# Fitting a nanobody to the strands of an ATP synthase subunit

A site built mostly of β-strand poses a mixed chemical problem. Its backbone offers hydrogen bonds, its hydrophobic side chains favor burial, and the charged groups between them need either water or a polar partner. Here the site lies on the N-terminal domain of an ATP synthase F1 delta/epsilon subunit from Kiritimatiellales, and the binder is a nanobody.

Target: MAKLLRVKLITPQEVAFDGTAVAVTIPAETGEMQVYQGHIPVLARIIKGIIRIENSKTFVVCFQADEGFFRVTPDEVSLLVDQVTPMSSGRS

Starting nanobody: QVQLQESGGGLVQAGGSLRLSCAASERTDDIKLMGWFRQGPGKEREFAAAIRWSNGRTYYADSVKGRFTISRDNDKNTVYLQMNSLKPDDTAVYYCAAALIFIPALVPQAEEYDYWGQGTQVTVSS

Predicted complex (target, then binder):
Amino acid sequence: MAKLLRVKLITPQEVAFDGTAVAVTIPAETGEMQVYQGHIPVLARIIKGIIRIENSKTFVVCFQADEGFFRVTPDEVSLLVDQVTPMSSGRS
Amino acid sequence: QVQLQESGGGLVQAGGSLRLSCAASERTDDIKLMGWFRQGPGKEREFAAAIRWSNGRTYYADSVKGRFTISRDNDKNTVYLQMNSLKPDDTAVYYCAAALIFIPALVPQAEEYDYWGQGTQVTVSS
């Protein structure tokens, strides 16, 4: 059983990502934050920066994001941002 | 983990129709997208159609738009591909695919699909 987060990245216009991840890196107001499954609950503000979603060790998706908010539970990450632009998806 | 089983392939005359089915095994937890790719003789595998599981939105390659219709049965984890007005160029092995992620721009990209069926042959004679 993989230790996975359920992740949604949502804008007013569309769902930009819906799936699972081993890690999510978020440009939080208090500093860059990396979240794995089992993280304590968090509700915090996103500042402009790069959201990195590591679906697996071989697949990573990055989004340039404007400001927003994110919510973490041990099994879920929800990110609500005003705008996102896909930057790249990397496979190694 | 997830197993995909295609059915419905076969031989058909040009202008005819076929309906493909693909059922996912009971080990699916979080499929976001299901669809069909095809590979003709000597050609690269190409996207045909997909359906987003949560809301039923459909996506089609230009080469099949208007002739193929993808649909789903959420209760059975099953997707269908109704293929009408078939042409000899539609001859291919059709692969069912399922993805655990949904990224709108990447729907046609084979690399985004996590599970694949064994394929079912569709042959369209003139």

The structures and effects on binding all come from a prediction model, so they are plausible estimates and not measurements. Numbering runs sequentially along each chain, without an antibody scheme. Mutated residues always belong to the nanobody, and the residues they contact belong to the target.

At the start, the nanobody's K32 (CDR1) and R52 (CDR2) form salt bridges with target D18. CDR3 lies along target A16 to D18 and also reaches F59 and V61.

## I101V and P104L

In CDR3, I101 rests against target F17 and F59, and P104 against A16. The double mutant is predicted to bind better and becomes the best design so far.

V101 keeps F17 and trades F59 for G19, while I103 takes up F59 and F102 gains V15. L104 touches E14 and A16 and forms a backbone hydrogen bond with A16. Proline has no amide hydrogen to donate, so replacing it plausibly lets the loop pair with the target strand, although the valine may also contribute.

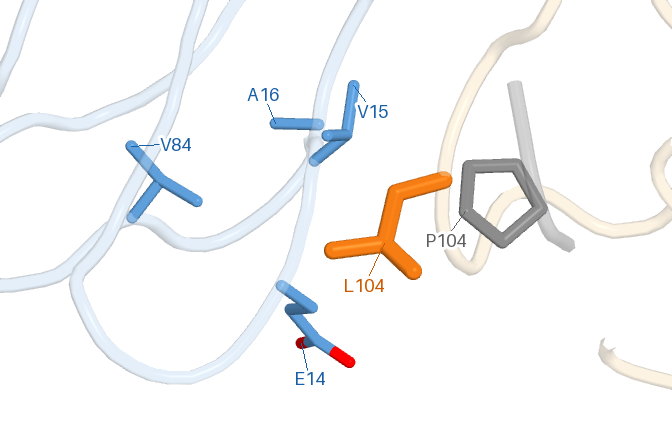
P104L near target E14, V15 and A16, with the old side chain gray, the new one orange and target residues blue. In every panel, a dashed line is a polar contact in that particular model; some don't hold up in repeat predictions, and the text doesn't count them.

## L104F and L106N

L104 holds the contacts just described, and L106, further along CDR3, leans on target P86. Changing both is predicted to weaken binding.

F104 preserves the leucine's contacts, but N106 leaves P86 and only grazes S88 and S89. R52 loses V15 and its salt bridge to D18, and F102 also loses V15. A bulkier ring or a lost hydrophobic contact could be shifting the pose.

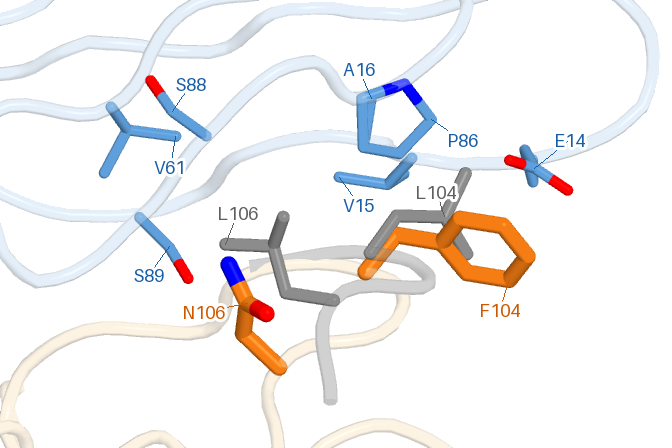
L104F and L106N with target E14, A16 and P86.

## I103R and L106R

I103 sits in the hydrophobic patch formed by target F17, F59 and V61, and L106 is against P86. With arginine at both positions, the nanobody is predicted to bind worse.

R103 still reaches F17 and V61 but loses F59, R106 scarcely meets P86, and F102 slips off V15. Arginine's aliphatic stem can cover some nonpolar surface, but its charged tip probably suits neither spot.

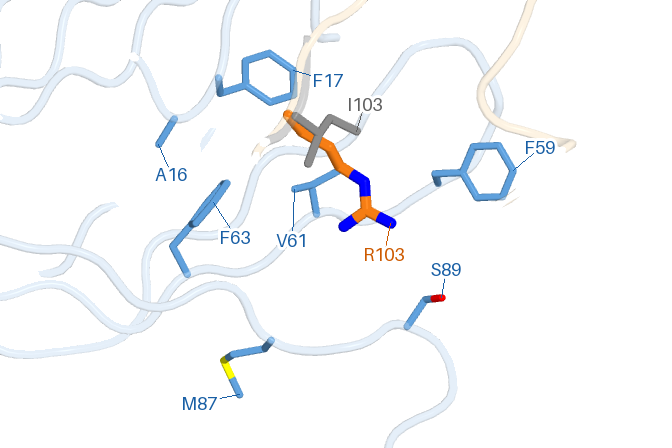
I103R among target F17, F59 and V61.

## I103M and E112Q

I103 again starts from the hydrophobic patch. E112 in CDR3 originally touched target F59 and paired with R91, but has no stable partner in the best design so far. Predicted binding is far worse for this pair.

The model cannot settle on a pose, so there are no contacts to interpret. Flexible methionine may fill the patch less well than branched isoleucine, though the lost charge at 112 could matter too.

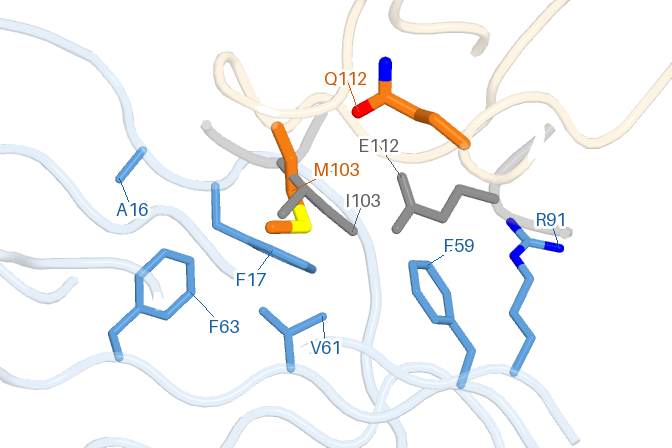
I103M and E112Q with target F17, F59, V61 and R91.

## K32R and L104K

K32 forms its salt bridge with target D18 close to the like charge of target R6, while L104 lies against E14 and A16. These mutations are predicted to weaken binding.

No reliable pose emerges. Lysine might seem a natural partner for E14, but any such benefit fails to show here. The larger cationic group at 32 may also be awkward near R6.

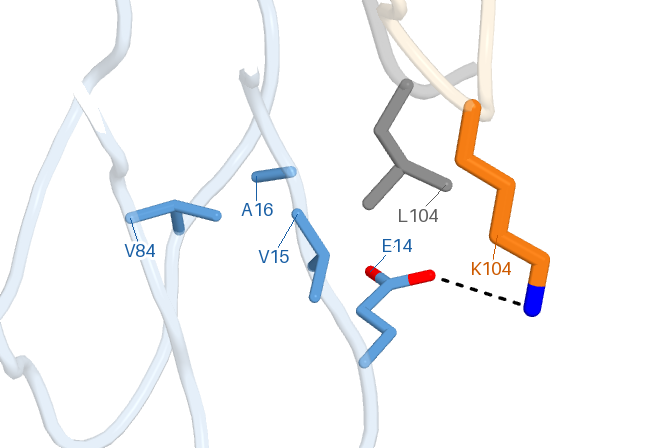
L104K beside target E14, V15 and A16.

## F102R and I103Y

F102 touches target V15 and hydrogen bonds to D18 backbone to backbone, and I103 occupies the F17, F59 and V61 patch. This design is predicted to bind far worse.

Its placement on the target is uncertain. Putting a charge and a large polar ring in place of adjacent hydrophobic side chains may disrupt the center of the interface.

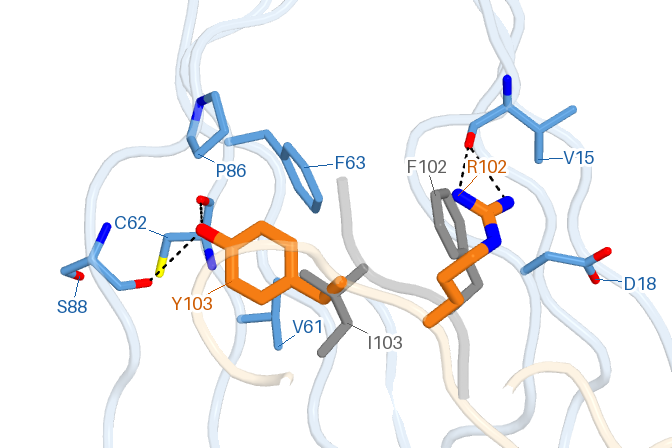
F102R and I103Y with target V15, D18, V61 and F63.

## K32Y and L106N

K32 pairs with target D18, and L106 covers P86. Together, the replacements are predicted to weaken binding greatly.

Again the model finds no dependable pose. Tyrosine cannot make the salt bridge, and asparagine is a poor match for a proline ring. L106N has now appeared in two designs with weaker predicted binding, though never alone.

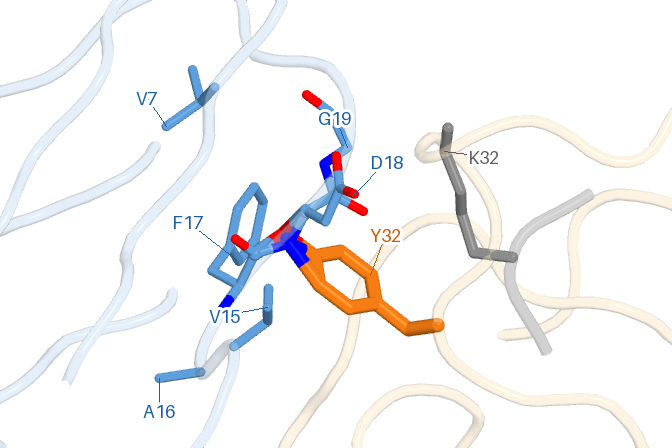
K32Y near target F17, D18 and G19.

## A105V and D114Y

Both CDR3 residues are peripheral, with A105 brushing target P86 and D114 brushing K57. The resulting nanobody is predicted to bind worse.

Neither V105 nor Y114 finds a consistent partner. Such faint contacts explain little, so the cost may lie in the shape of the loop.

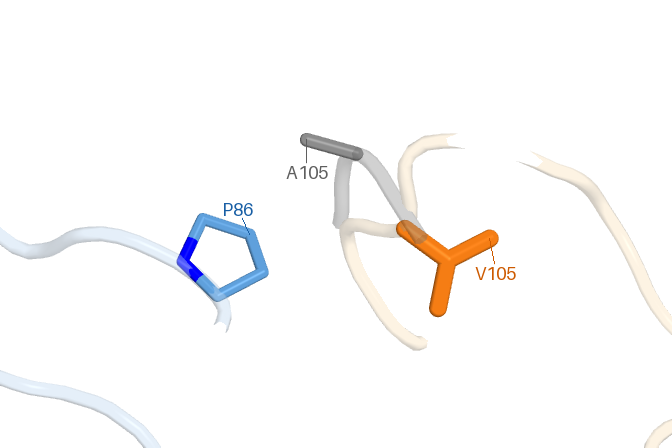
A105V next to target P86.

## F102M and L104R

F102 and L104 make backbone hydrogen bonds to target D18 and A16, respectively, and touch V15, E14 and A16 between them. The prediction is for much worse binding.

The complex has no well-defined pose. Methionine and arginine can in principle make the same backbone bonds, which suggests that side chains help hold this segment in place.

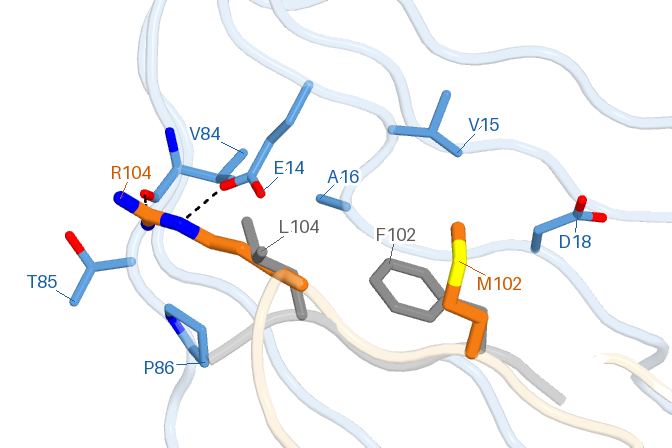
F102M and L104R along target E14, V15, A16 and D18.

## R57F and L100F

R57 in CDR2 forms a salt bridge with target E14, and L100 in CDR3 just reaches D18 and G19. Two phenylalanines here are predicted to weaken binding.

F57 has no lasting contact, and F100 remains as marginal as the leucine. R52 loses V15 and D18, and F102 loses V15. The design seems to give up favorable charge pairs without burying either new ring against the target.

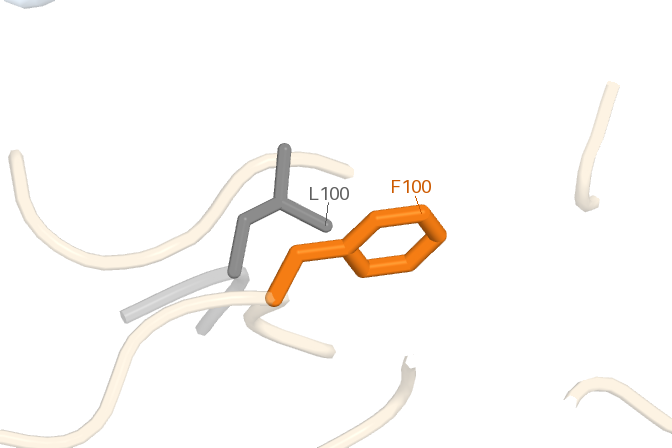
L100F, with no target residue close enough to be drawn.

## R52Y and E112M

R52 lies against target V15 and forms a salt bridge with D18, whereas E112 has no regular partner. This combination is predicted to bind far better and is carried forward as the best design so far.

Y52 touches both V15 and D18 and hydrogen bonds to D18, and F102 now rests against D18 too. Tyrosine plausibly suits this mixed surface, offering a ring to the valine and a hydroxyl to the aspartate, which still has K32 as its charge partner. M112 makes no persistent contact, but an indirect contribution cannot be excluded.

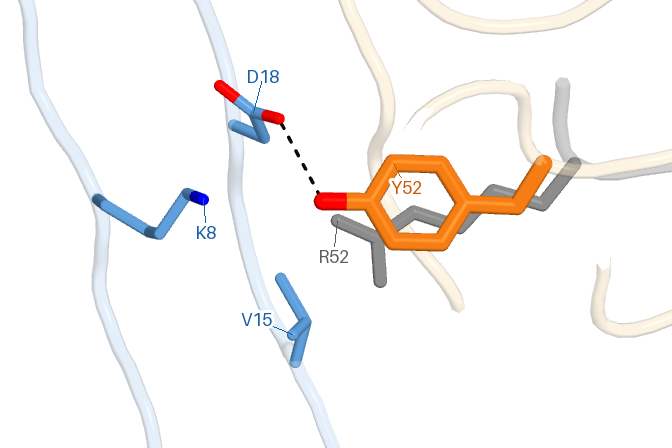
R52Y with target K8, V15 and D18.

## F102I and L104F

F102 now spans target V15 and D18, while L104 touches E14 and bonds to the A16 backbone. Exchanging them for other hydrophobic residues is predicted to weaken binding sharply.

Both backbone bonds survive. I102 keeps D18 but loses V15, while F104 adds contact with A16 and V101 with G19. Isoleucine may lack the reach of the ring at 102, although F104 is also suspect, having appeared in an earlier design with weaker predicted binding.

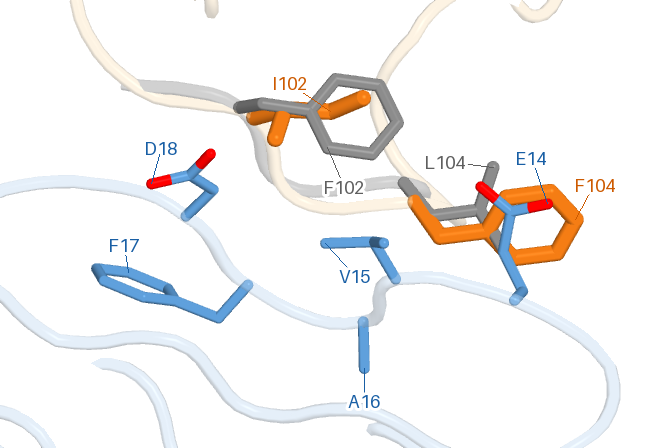
F102I and L104F along target E14 to D18.

## A99M and Q109R

Neither of these CDR3 residues touches the target consistently. The mutant is predicted to bind far worse.

The new side chains find no partners either, yet the interface changes. Y52 loses its packing against target V15 and D18, and A105 leaves P86, while L104 gains P86 and M112 gains F59. The larger residues probably reshape the loop and disturb the fit indirectly.

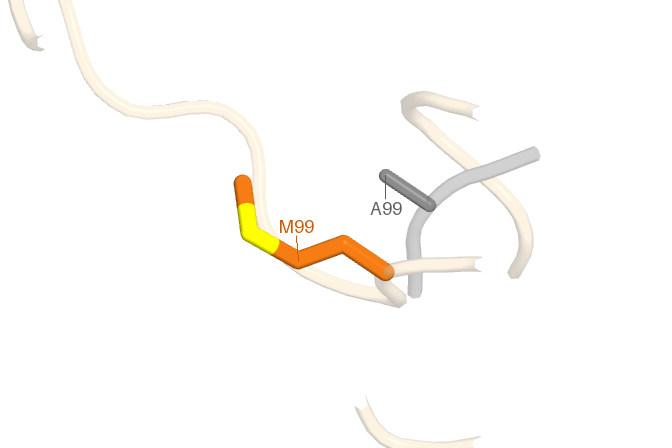
A99M, with no target residue near enough to appear.

## I103Y and L104N

I103 contacts target F17, F59 and V61, and L104 lies on E14 with its backbone bonded to A16. The two mutations are predicted to weaken binding substantially.

Y103 abandons F17 and F59, touching V61, F63 and P86 instead. N104 keeps the backbone bond, touches A16 and adds a hydrogen bond to E14. The tyrosine may be too large for the isoleucine's place, and an exposed hydrogen bond, competing with water, would offer little compensation.

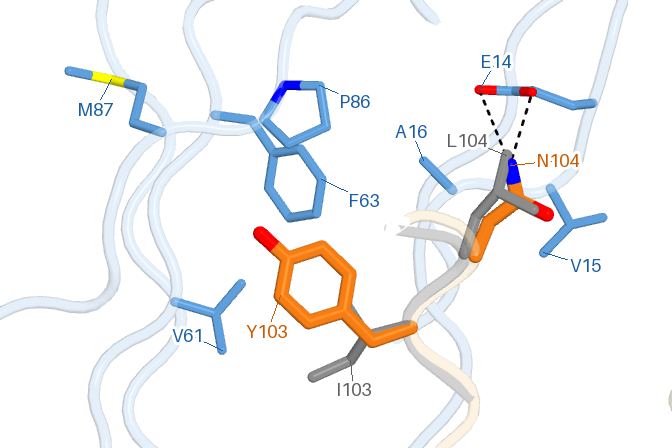
I103Y and L104N with target E14, A16, V61, F63 and P86.

## Y52I and F102S

Y52 and F102 both cover target V15 and D18, and each hydrogen bonds to D18. Without the two rings, the nanobody is predicted to bind much worse.

I52 has no stable contact, and S102 retains only its backbone bond, though V101 gains G19. Neither replacement reaches V15, so lost coverage of this part of the strand is the likely cause.

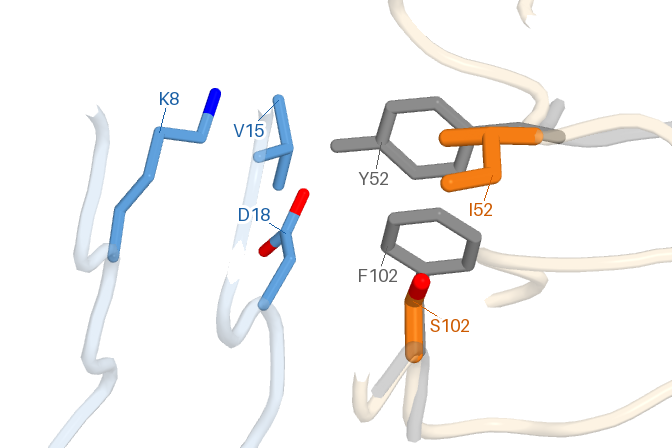
Y52I and F102S near target K8, V15 and D18.

## V101S and L104Y

V101 sits against target F17, and L104 has its contacts with E14 and the A16 backbone. Binding is predicted to be far weaker after these mutations.

S101 loses F17 and merely skims D18, G19, T20 and N55. Y104 keeps the leucine's contacts and adds packing against A16. The lost hydrophobic contact is the clearer explanation, but the larger ring may share the blame.

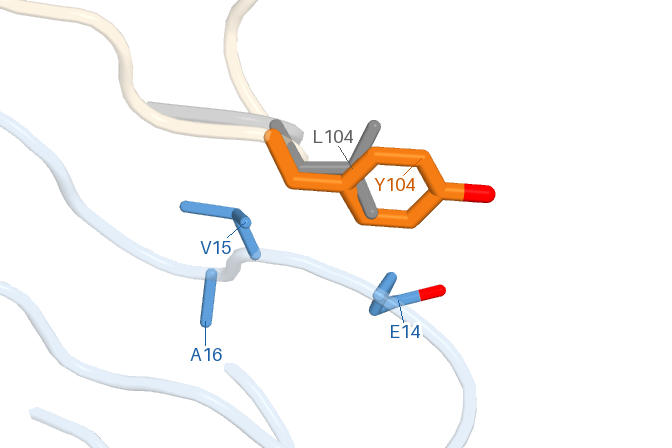
L104Y beside target E14, V15 and A16.

## What the target asks of a binder

The best design overall carries R52Y, I101V, P104L and E112M. It is predicted to bind far better than the starting nanobody, with a confidently modelled interface.

Final nanobody: QVQLQESGGGLVQAGGSLRLSCAASERTDDIKLMGWFRQGPGKEREFAAAIYWSNGRTYYADSVKGRFTISRDNDKNTVYLQMNSLKPDDTAVYYCAAALVFILALVPQAEMYDYWGQGTQVTVSS

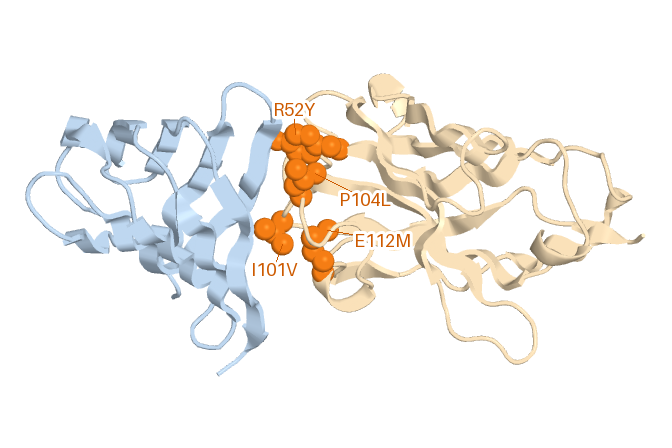
The whole final complex, with the target pale blue, the nanobody pale orange and side chains that differ from the start as orange spheres.

The predictions favor a CDR3 that pairs with the target strand, using the backbone of nanobody residues 102 and 104 to bond with target D18 and A16. Those bonds persist in several designs with weaker predicted binding, so side-chain fit appears to matter as well. The preferred pattern is a small hydrophobic valine at 101 against target F17, phenylalanine at 102 over V15 and D18, branched isoleucine at 103 among F17, F59 and V61, and leucine at 104 beside E14. A small alanine at 105 touches target P86. From the other loops, lysine at 32 gives D18 a salt bridge, and tyrosine at 52 gives it a hydrogen bond while covering V15.

The predictions argue against proline or aromatic rings at 104, charged or polar replacements at 101 to 104 and 106, and extra bulk at CDR3 positions that scarcely reach the target. Because every design changes two residues at once, these preferences are firmer as an overall pattern than for any single mutation.